# Editing a minibinder against Vibrio TusB

A tyrosine on one helix of the sulfurtransferase TusB, from Vibrio, is the most distinctive residue of the site studied here. The starting design is a helical minibinder of 88 residues. No affinity measurements support what follows: the structures and the outcomes are all predictions.

Target sequence: MLHIIKTVSALEDAFALYSEQDAALLIEDAVYAANPQHKAFSHVKHATVFALESDIQARGMANRISPSVTVVDYVGFVELTAKHDKSLTWD

Starting design: SNAKKKIIYAMMAKAKKNGEVDIPNLHIFADFLEEHFEKGKKMKIKDLEALLKLFKELLKFPNLSKNTRETIEEYIRMLEKQLKKARQ

Computed backbone of the complex, before any changes:
């Protein structure tokens, strides 16, 4: 399952349903959780996590993303949606 | 590169029993794009061009299902409109 997460506040609910075969895509404000120094990174550090490049760049975070998080562009977003059987959006 | 594109496209396309080719879950990204532009957000010219290139290459798959082909054509129309705006 692909979890598309739009806000930091939605991370707890999304990761409560997260299973080992899932992936998370952080978009919008949720990209702040990809910073290892952010409190919400505790949800992210042991999971398969992607973050949208355009939202990272819009927030000036390019040098603050954990190496464990894979940064993707919009083409990568499309690829992720096609790779997983189901997606849930969390806001 | 062309080799990277072939790998990506092969991963996205799924053959059905009737010989048609489907690309799963295209509606998820369509919903994202609609919301993105409805909120007045912009997209960089390089990203619009990359998405157009992807969907135009996907349209070249033989035996695409009617629904997949129509969805891709709608993406292309929307993205070309946005690209024209961004270049003005």
């Amino acid at each position: 399952m692909l979890h598309i997460i739009k806000t930091v506040s939605a991370l707890e609910d999304a990761f409560a349903l997260y299973s080992e075969q899932d992936a998370a895509l952080l978009i919008e404000d949720a990209v702040y959780a990809a910073n290892p120094q952010h409190k919400a990174f505790s949800h992210v550090k042991h999971a398969t996590v992607f973050a949208l490049e355009s939202d990272i760049q819009a927030r000036g975070m390019a040098n603050r993303i954990s190496p464990s998080v894979t940064v993707v562009d919009y083409v990568g977003f499309v690829e992720l949606t096609a790779k997983h059987d189901k997606s849930l959006t969390w806001d | 590169s062309n080799a990277k594109k072939k790998i990506i496209y092969a991963m996205m396309a799924k053959a059905k029993k009737n010989g048609e080719v489907d690309i799963p879950n295209l509606h998820i990204f369509a919903d994202f794009l609609e919301e993105h532009f409805e909120k007045g957000k912009k997209m960089k010219i390089k990203d619009l061009e990359a998405l157009l290139k992807l969907f135009k290459e996907l349209l070249k798959f033989p035996n695409l299902s009617k629904n997949t082909r129509e969805t891709i054509e709608e993406y292309i129309r929307m993205l070309e409109k946005q690209l024209k705006k961004a270049r003005q």

That tyrosine is the target's Tyr74, and its helix continues through Val75, Phe77, Val78, Glu79, Thr81, Ala82 and Lys83 into a loop bearing His84 and Asp85. All edits are made in the binder. Each design is built from, and compared with, the best one so far, called the parent.

## 1. Positions 24 and 50

The first design changes proline 24 to leucine and alanine 50 to glycine. Pro24, in a loop, rests on target Ala82, while Ala50 in helix 3 grazes target Val75. The result is expected to be a weaker binder and is set aside. Leu24 finds no lasting partner, and binder Leu54 and Phe55 lose contacts with target Val75 and Val78, respectively. Both edits add backbone freedom, which may loosen the interface.

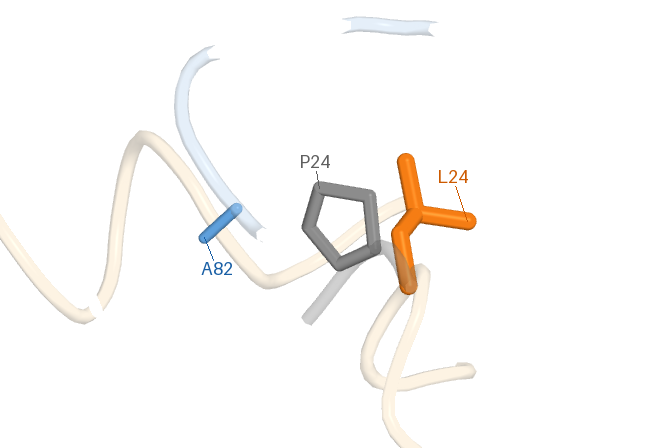
Proline 24 to leucine beside target Ala82, with the old side chain gray, the new one orange and target residues blue. Each close-up shows one of several predicted models, with close polar atoms joined by dashes; the text counts only contacts that most of the models share.

## 2. Positions 11 and 51

Methionine 11 to phenylalanine is paired with leucine 51 to arginine. Met11 in helix 1 only brushes target Lys83, whereas Leu51 in helix 3 lies against target Tyr74 and Val75. A much weaker binder is expected, and the parent stays. The design cannot be placed reliably on the target. Putting a charge against a nonpolar patch is a plausible cause, though Phe11 may contribute.

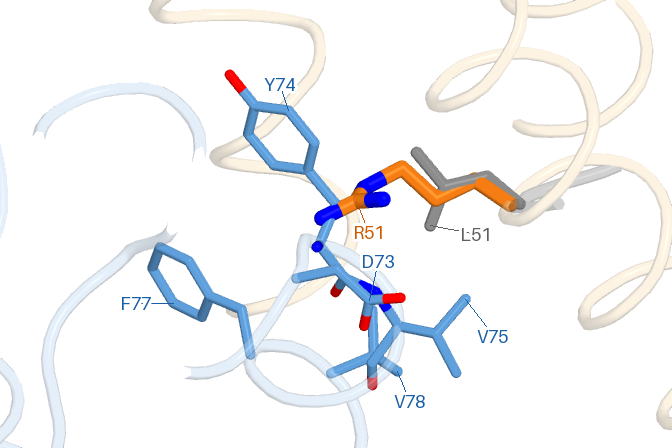
Leucine 51 to arginine, overlaid on the parent's pose near target Tyr74, Val75 and Val78.

## 3. Positions 24 and 32

Here the edits are proline 24 to valine and phenylalanine 32 to leucine. Pro24 touches target Ala82, and Phe32 in helix 2 sits among target Ile27, Tyr74 and Phe77. This design is expected to be a far weaker binder and is dropped. No dependable complex emerges. Losing the rigid proline and the aromatic ring together may be too costly, but their shares cannot be separated.

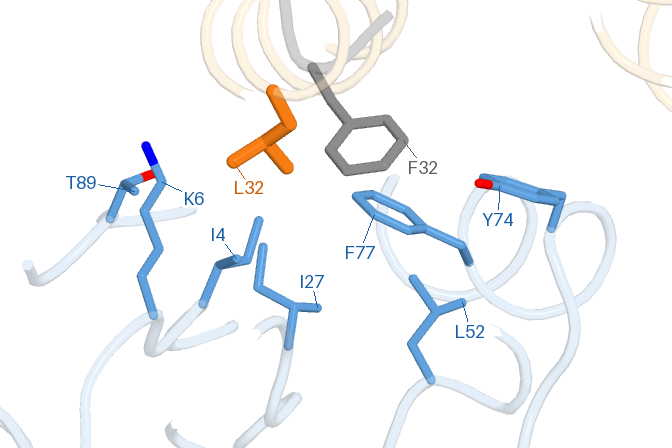
Phenylalanine 32 to leucine among target Ile27, Tyr74 and Phe77.

## 4. Positions 8 and 32

Phenylalanine 32 to leucine returns, now with isoleucine 8 to threonine. Ile8 in helix 1 leans on target Glu79, and Phe32 has the same partners as before. Again a much weaker binder is expected, so neither edit is kept. Thr8 makes no regular contact, and Leu32 keeps target Phe77 but trades Ile27 and Tyr74 for Ile4. The two smaller side chains probably leave the interface underfilled.

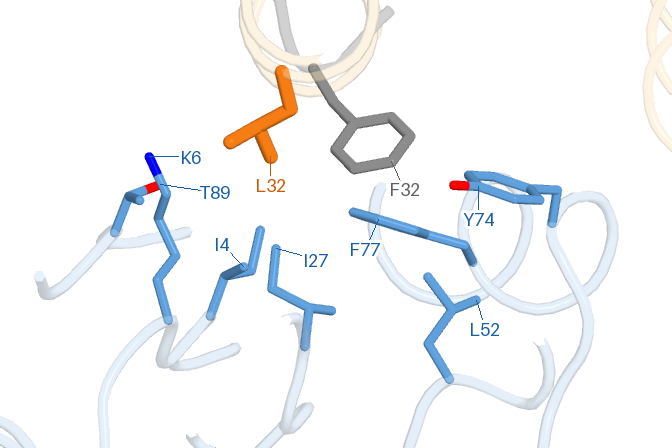
Phenylalanine 32 to leucine near target Ile4, Ile27, Tyr74 and Phe77.

## 5. Positions 8 and 29

This design combines isoleucine 8 to valine with phenylalanine 29 to tyrosine. Ile8 meets target Glu79, and Phe29 in helix 2 covers target Tyr74, Phe77 and Val78. It is expected to be a far weaker binder and is discarded. Val8 loses its contact, while Tyr29 hydrogen-bonds to the backbone of target Tyr74. Binder Met12, Pro24 and Ile28 lose contacts with target Ala82 or Thr81, suggesting that the added hydroxyl or the shorter Val8 shifts the binder.

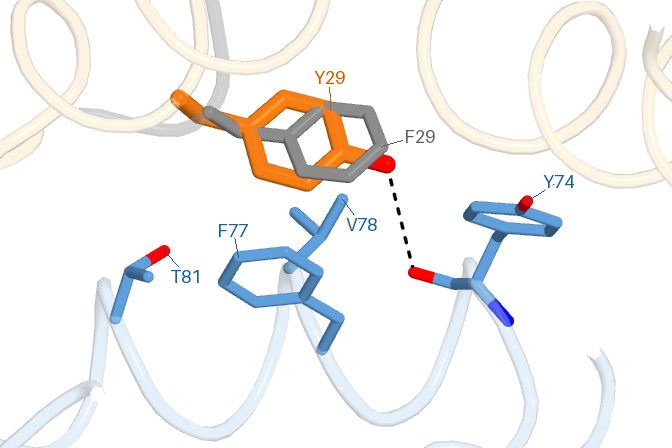
Phenylalanine 29 to tyrosine against target Tyr74, Phe77 and Val78.

## 6. Positions 6 and 28

The next edits are lysine 6 to arginine and isoleucine 28 to alanine. Lys6 in the binder's helix 1 has no consistent partner, and Ile28 in helix 2 touches target Thr81 and Ser87. The design is expected to be a stronger binder and becomes the parent. Arg6 forms a salt bridge with target Glu79, Ala28 retains Thr81, and binder Ile7 and Ile23 reach Glu79 and Ala82, respectively. The charge pair may help, or the smaller Ala28 may let the binder settle more comfortably.

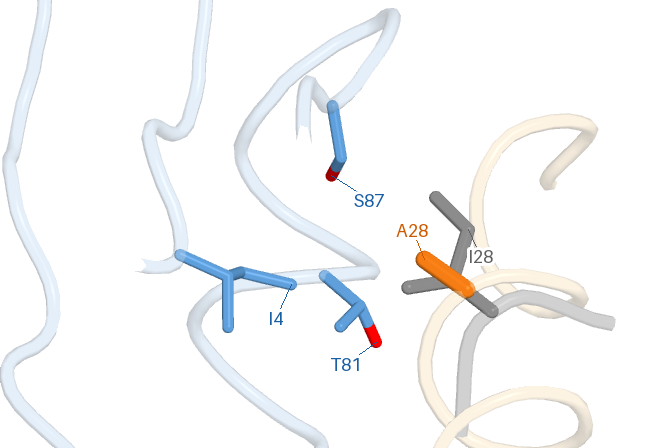
Isoleucine 28 to alanine beside target Thr81 and Ser87.

## 7. Positions 3 and 36

Alanine 3 to tyrosine comes with histidine 36 to valine. Ala3, early in helix 1, fits against target Val75 and Glu79, while His36 skims target Tyr74. The expectation is a much weaker binder, and the parent is retained. The binder's placement becomes uncertain. A tyrosine ring may not fit where a methyl group sat, although Val36 could also be responsible.

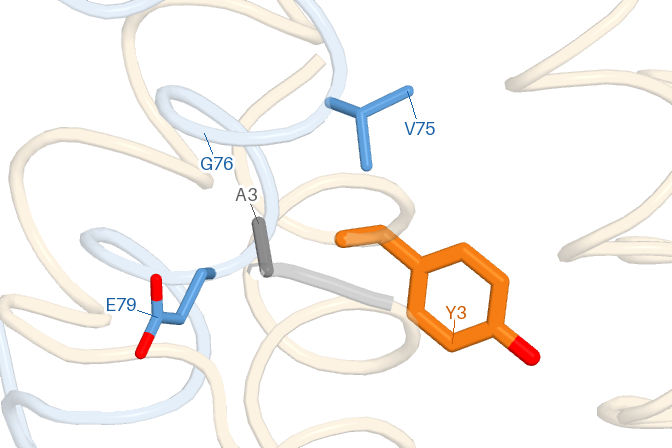
Alanine 3 to tyrosine, overlaid on the parent's pose near target Val75, Gly76 and Glu79.

## 8. Positions 10 and 23

This design changes alanine 10 to isoleucine and isoleucine 23 to leucine. Ala10 in helix 1 makes no persistent contact, and Ile23, in a loop, touches target Ala82. A stronger binder is expected, and both edits carry forward. Ile10 reaches target Ala82 and Lys83, Leu23 keeps Ala82, and binder Lys14 gains a salt bridge with target Asp85. Fuller nonpolar cover at the end of the target helix probably helps, though neither edit is tested alone.

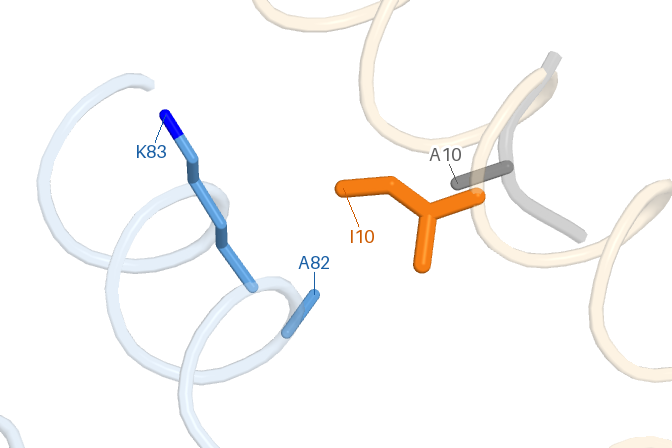
Alanine 10 to isoleucine next to target Ala82 and Lys83.

## 9. Positions 6 and 7

Two neighbors in helix 1 change: arginine 6 to tyrosine and isoleucine 7 to arginine. Arg6 pairs with target Glu79, and Ile7 lies on target Val78 and Glu79. The design is expected to be a far weaker binder and is not kept. It has no trustworthy bound arrangement. Arg7 would bring a charge against the nonpolar Val78, a likely penalty, and the ring of Tyr6 may also fit poorly.

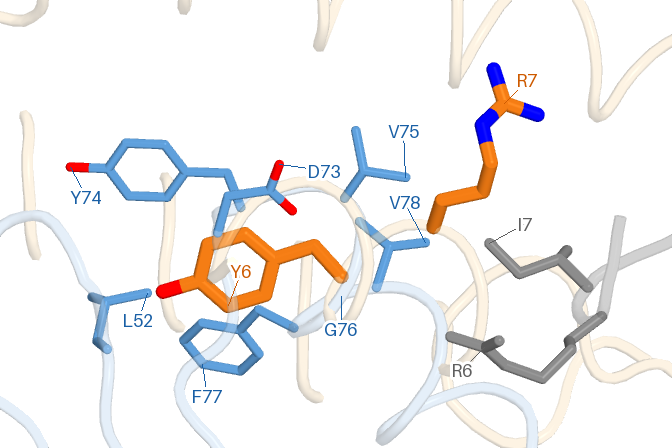
Isoleucine 7 to arginine and arginine 6 to tyrosine, overlaid on the parent's pose near target Tyr74, Val75 and Val78.

## 10. Positions 44 and 54

The edits are lysine 44 to glutamate and leucine 54 to tyrosine. Lys44, in a loop, just reaches target Gln57, and Leu54 in helix 3 rests on target Val75 and Val78. A comparable binder is expected, so the parent stands. Glu44 has no stable partner, while Tyr54 keeps both valines and hydrogen-bonds to target Glu79. That gain may be offset as binder Ile7 leaves Glu79 and binder Lys41 loses its salt bridge with target Glu28.

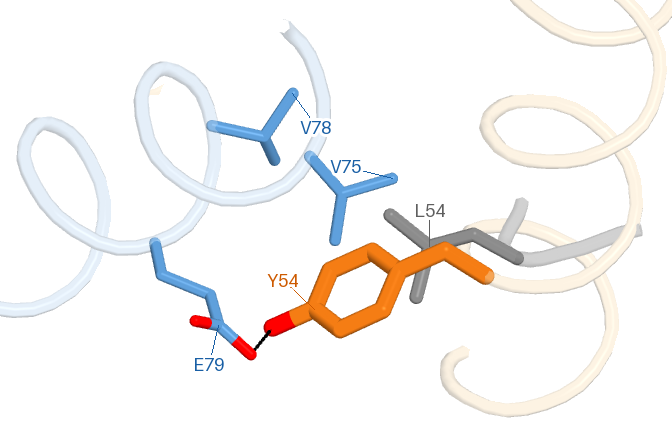
Leucine 54 to tyrosine beside target Val75, Val78 and Glu79.

## 11. Positions 23 and 25

Leucine 23 to isoleucine is joined by asparagine 25 to histidine. Leu23 touches target Ala82, and Asn25, at the start of helix 2, nestles along target His84 to Ser87, hydrogen-bonding to the backbone and to the serine. This is expected to be a much weaker binder, and it is dropped. Ile23 loses Ala82, and His25 touches target Thr81 and His84 without those hydrogen bonds. Since earlier parents carry Ile23, the bulky histidine is the likelier cause.

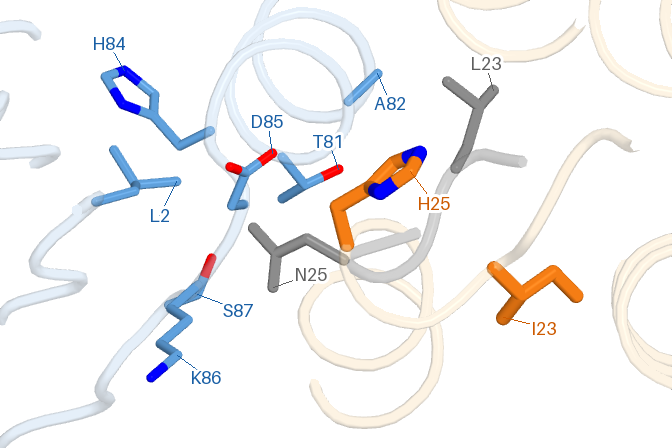
Asparagine 25 to histidine and leucine 23 to isoleucine near target Thr81, Ala82, His84 and Ser87.

## 12. Positions 6 and 39

This design makes the edits arginine 6 to lysine and lysine 39 to glycine. Arg6 bridges to target Glu79, while Lys39 in helix 2 pairs with target Glu28 but lies near the target's like-charged Lys6. It is expected to be about as strong a binder as the parent, which remains. The new lysine touches Glu79 without a salt bridge, and Gly39 loses both attraction and repulsion. These charge pairs may matter little, or the changes may cancel.

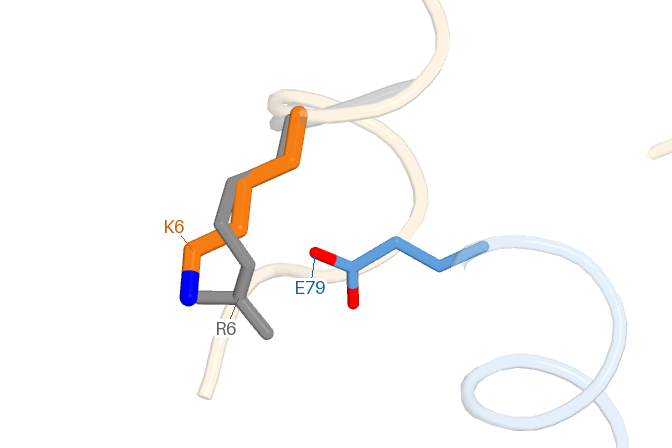
Arginine 6 to lysine beside target Glu79.

## 13. Positions 24 and 47

Proline 24 to histidine accompanies aspartate 47 to tyrosine. Pro24 now contacts target Asp85, and Asp47 in helix 3 lies against target Tyr74. A far weaker binder is expected, leaving the parent in place. No convincing complex is predicted. Tyr47 may crowd the target's tyrosine, and each replacement of Pro24 so far comes with a setback, though always alongside another edit.

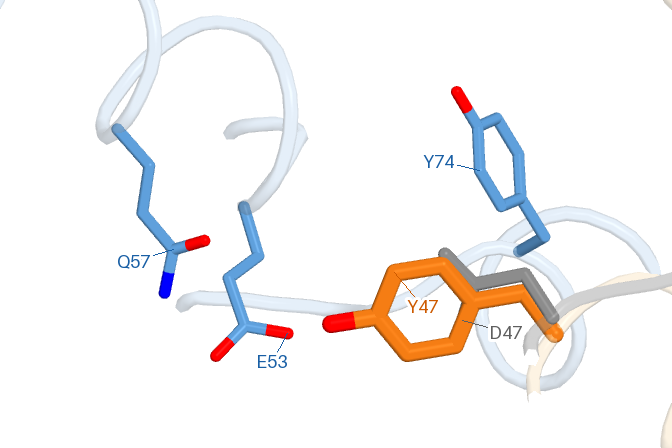
Aspartate 47 to tyrosine, overlaid on the parent's pose near target Glu53, Gln57 and Tyr74.

## 14. Positions 6 and 32

Arginine 6 to asparagine is combined with phenylalanine 32 to leucine. Arg6 pairs with target Glu79, and Phe32 now touches target Ile27, Leu52, Tyr74 and Phe77. The design is expected to be a similar binder, and the parent is unchanged. Asn6 hydrogen-bonds to Glu79, and Leu32 keeps Ile27 and Phe77. Leucine is thus tolerated here, so the losses in designs 3 and 4 may reflect the accompanying edits or the earlier parent.

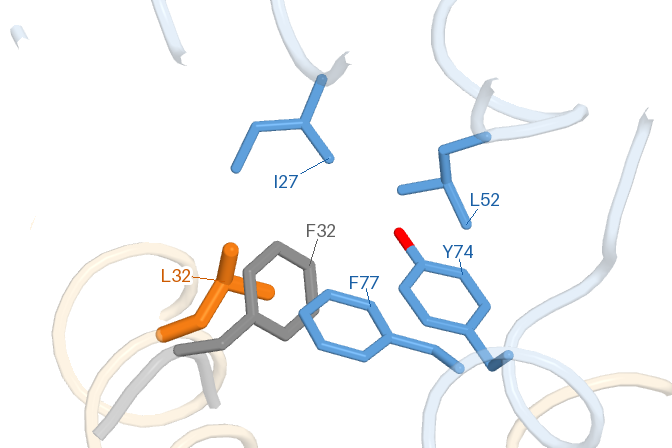
Phenylalanine 32 to leucine among target Ile27, Leu52, Tyr74 and Phe77.

## 15. Positions 25 and 75

The edits here are asparagine 25 to serine and tyrosine 75 to isoleucine. Asn25 hydrogen-bonds to target His84 and Ser87, while the binder's Tyr75, in helix 4, has no regular target contact. The result is expected to be a stronger binder and takes over as parent. Ser25 touches target Thr81 and hydrogen-bonds to the backbone of His84, Asp85 and Lys86. Its small hydroxyl may suit this loop, but Ile75, still without a target partner, could act through the binder's own fold.

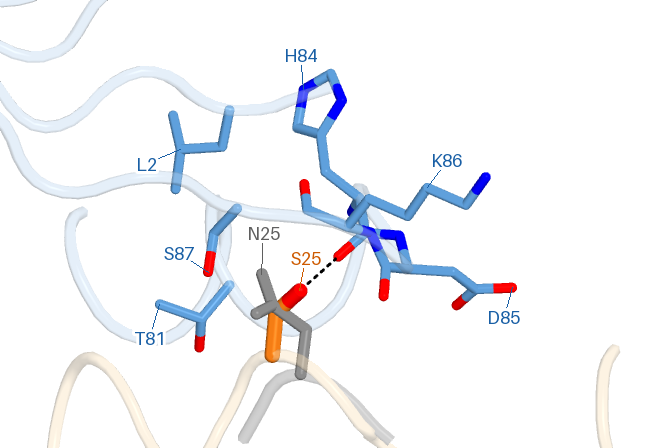
Asparagine 25 to serine near target Thr81, His84, Asp85 and Lys86.

## 16. Positions 29 and 43

Phenylalanine 29 to asparagine is made together with methionine 43 to lysine. Phe29 sits on target Phe77 and Val78, and Met43, in a loop, on target Tyr74. A much weaker binder is expected, and both edits are discarded. The design finds no well-defined position on the target. Each edit makes a hydrophobic contact residue polar, which probably undermines the core of the interface.

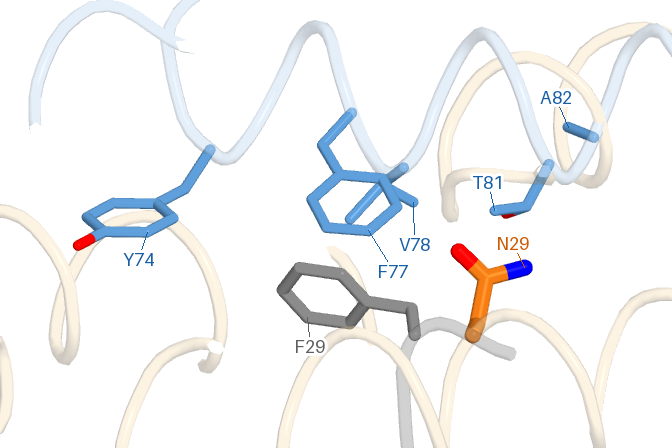
Phenylalanine 29 to asparagine, overlaid on the parent's pose near target Tyr74, Phe77 and Val78.

## 17. Positions 15 and 25

This design pairs alanine 15 to glutamine with serine 25 to asparagine. Ala15 in helix 1 has no lasting target contact, and Ser25 bonds to the backbone of the target's His84 loop. It is expected to be an equally strong binder, roughly, and the parent is kept. Gln15 gains no partner, and Asn25 restores its earlier hydrogen bonds. Either small polar residue seems to serve, so the gain in design 15 cannot be credited to serine alone.

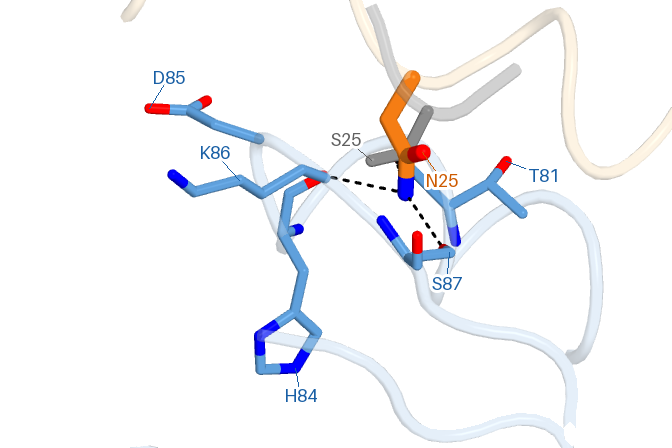
Serine 25 to asparagine near target His84, Asp85, Lys86 and Ser87.

## What the predictions favor

The best overall is design 15, which is expected to be a far stronger binder than the starting design. It carries Arg6, Ile10, Leu23, Ser25, Ala28 and Ile75.

Final design: SNAKKRIIYIMMAKAKKNGEVDLPSLHAFADFLEEHFEKGKKMKIKDLEALLKLFKELLKFPNLSKNTRETIEEIIRMLEKQLKKARQ

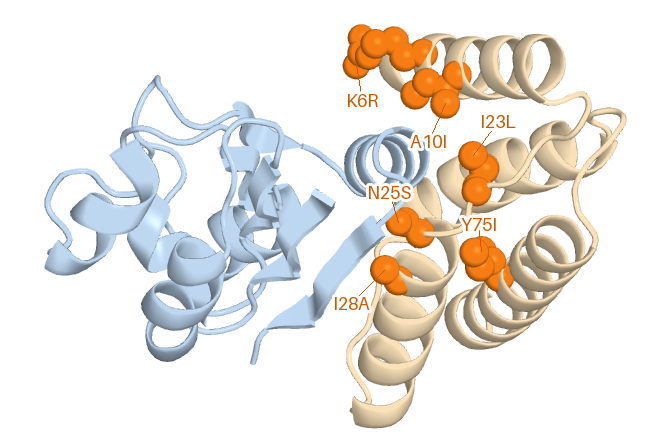
The whole final complex, with the target pale blue, the binder pale orange and side chains that differ from the start as orange spheres.

The predictions favor hydrophobic cover along the target helix. Binder Phe29 and Phe32 meet target Phe77, while Met43 and Leu51 meet Tyr74. Binder Ile7, Leu54 and Phe55 gather on target Val78, and Ile10 and Leu23 on Ala82. Position 25 suits a small polar side chain, serine or asparagine, that can hydrogen-bond to the backbone around target His84. Position 6 reaches target Glu79 with arginine, lysine or asparagine, and a salt bridge appears optional. Leucine at 32 and tyrosine at 54 can be tolerated.

Because every edit comes in a pair, the cautions are inferences. The predictions argue against charged or polar residues at binder positions 7, 29, 43 and 51, bulky rings at 3, 25 and 47, and replacement of Pro24.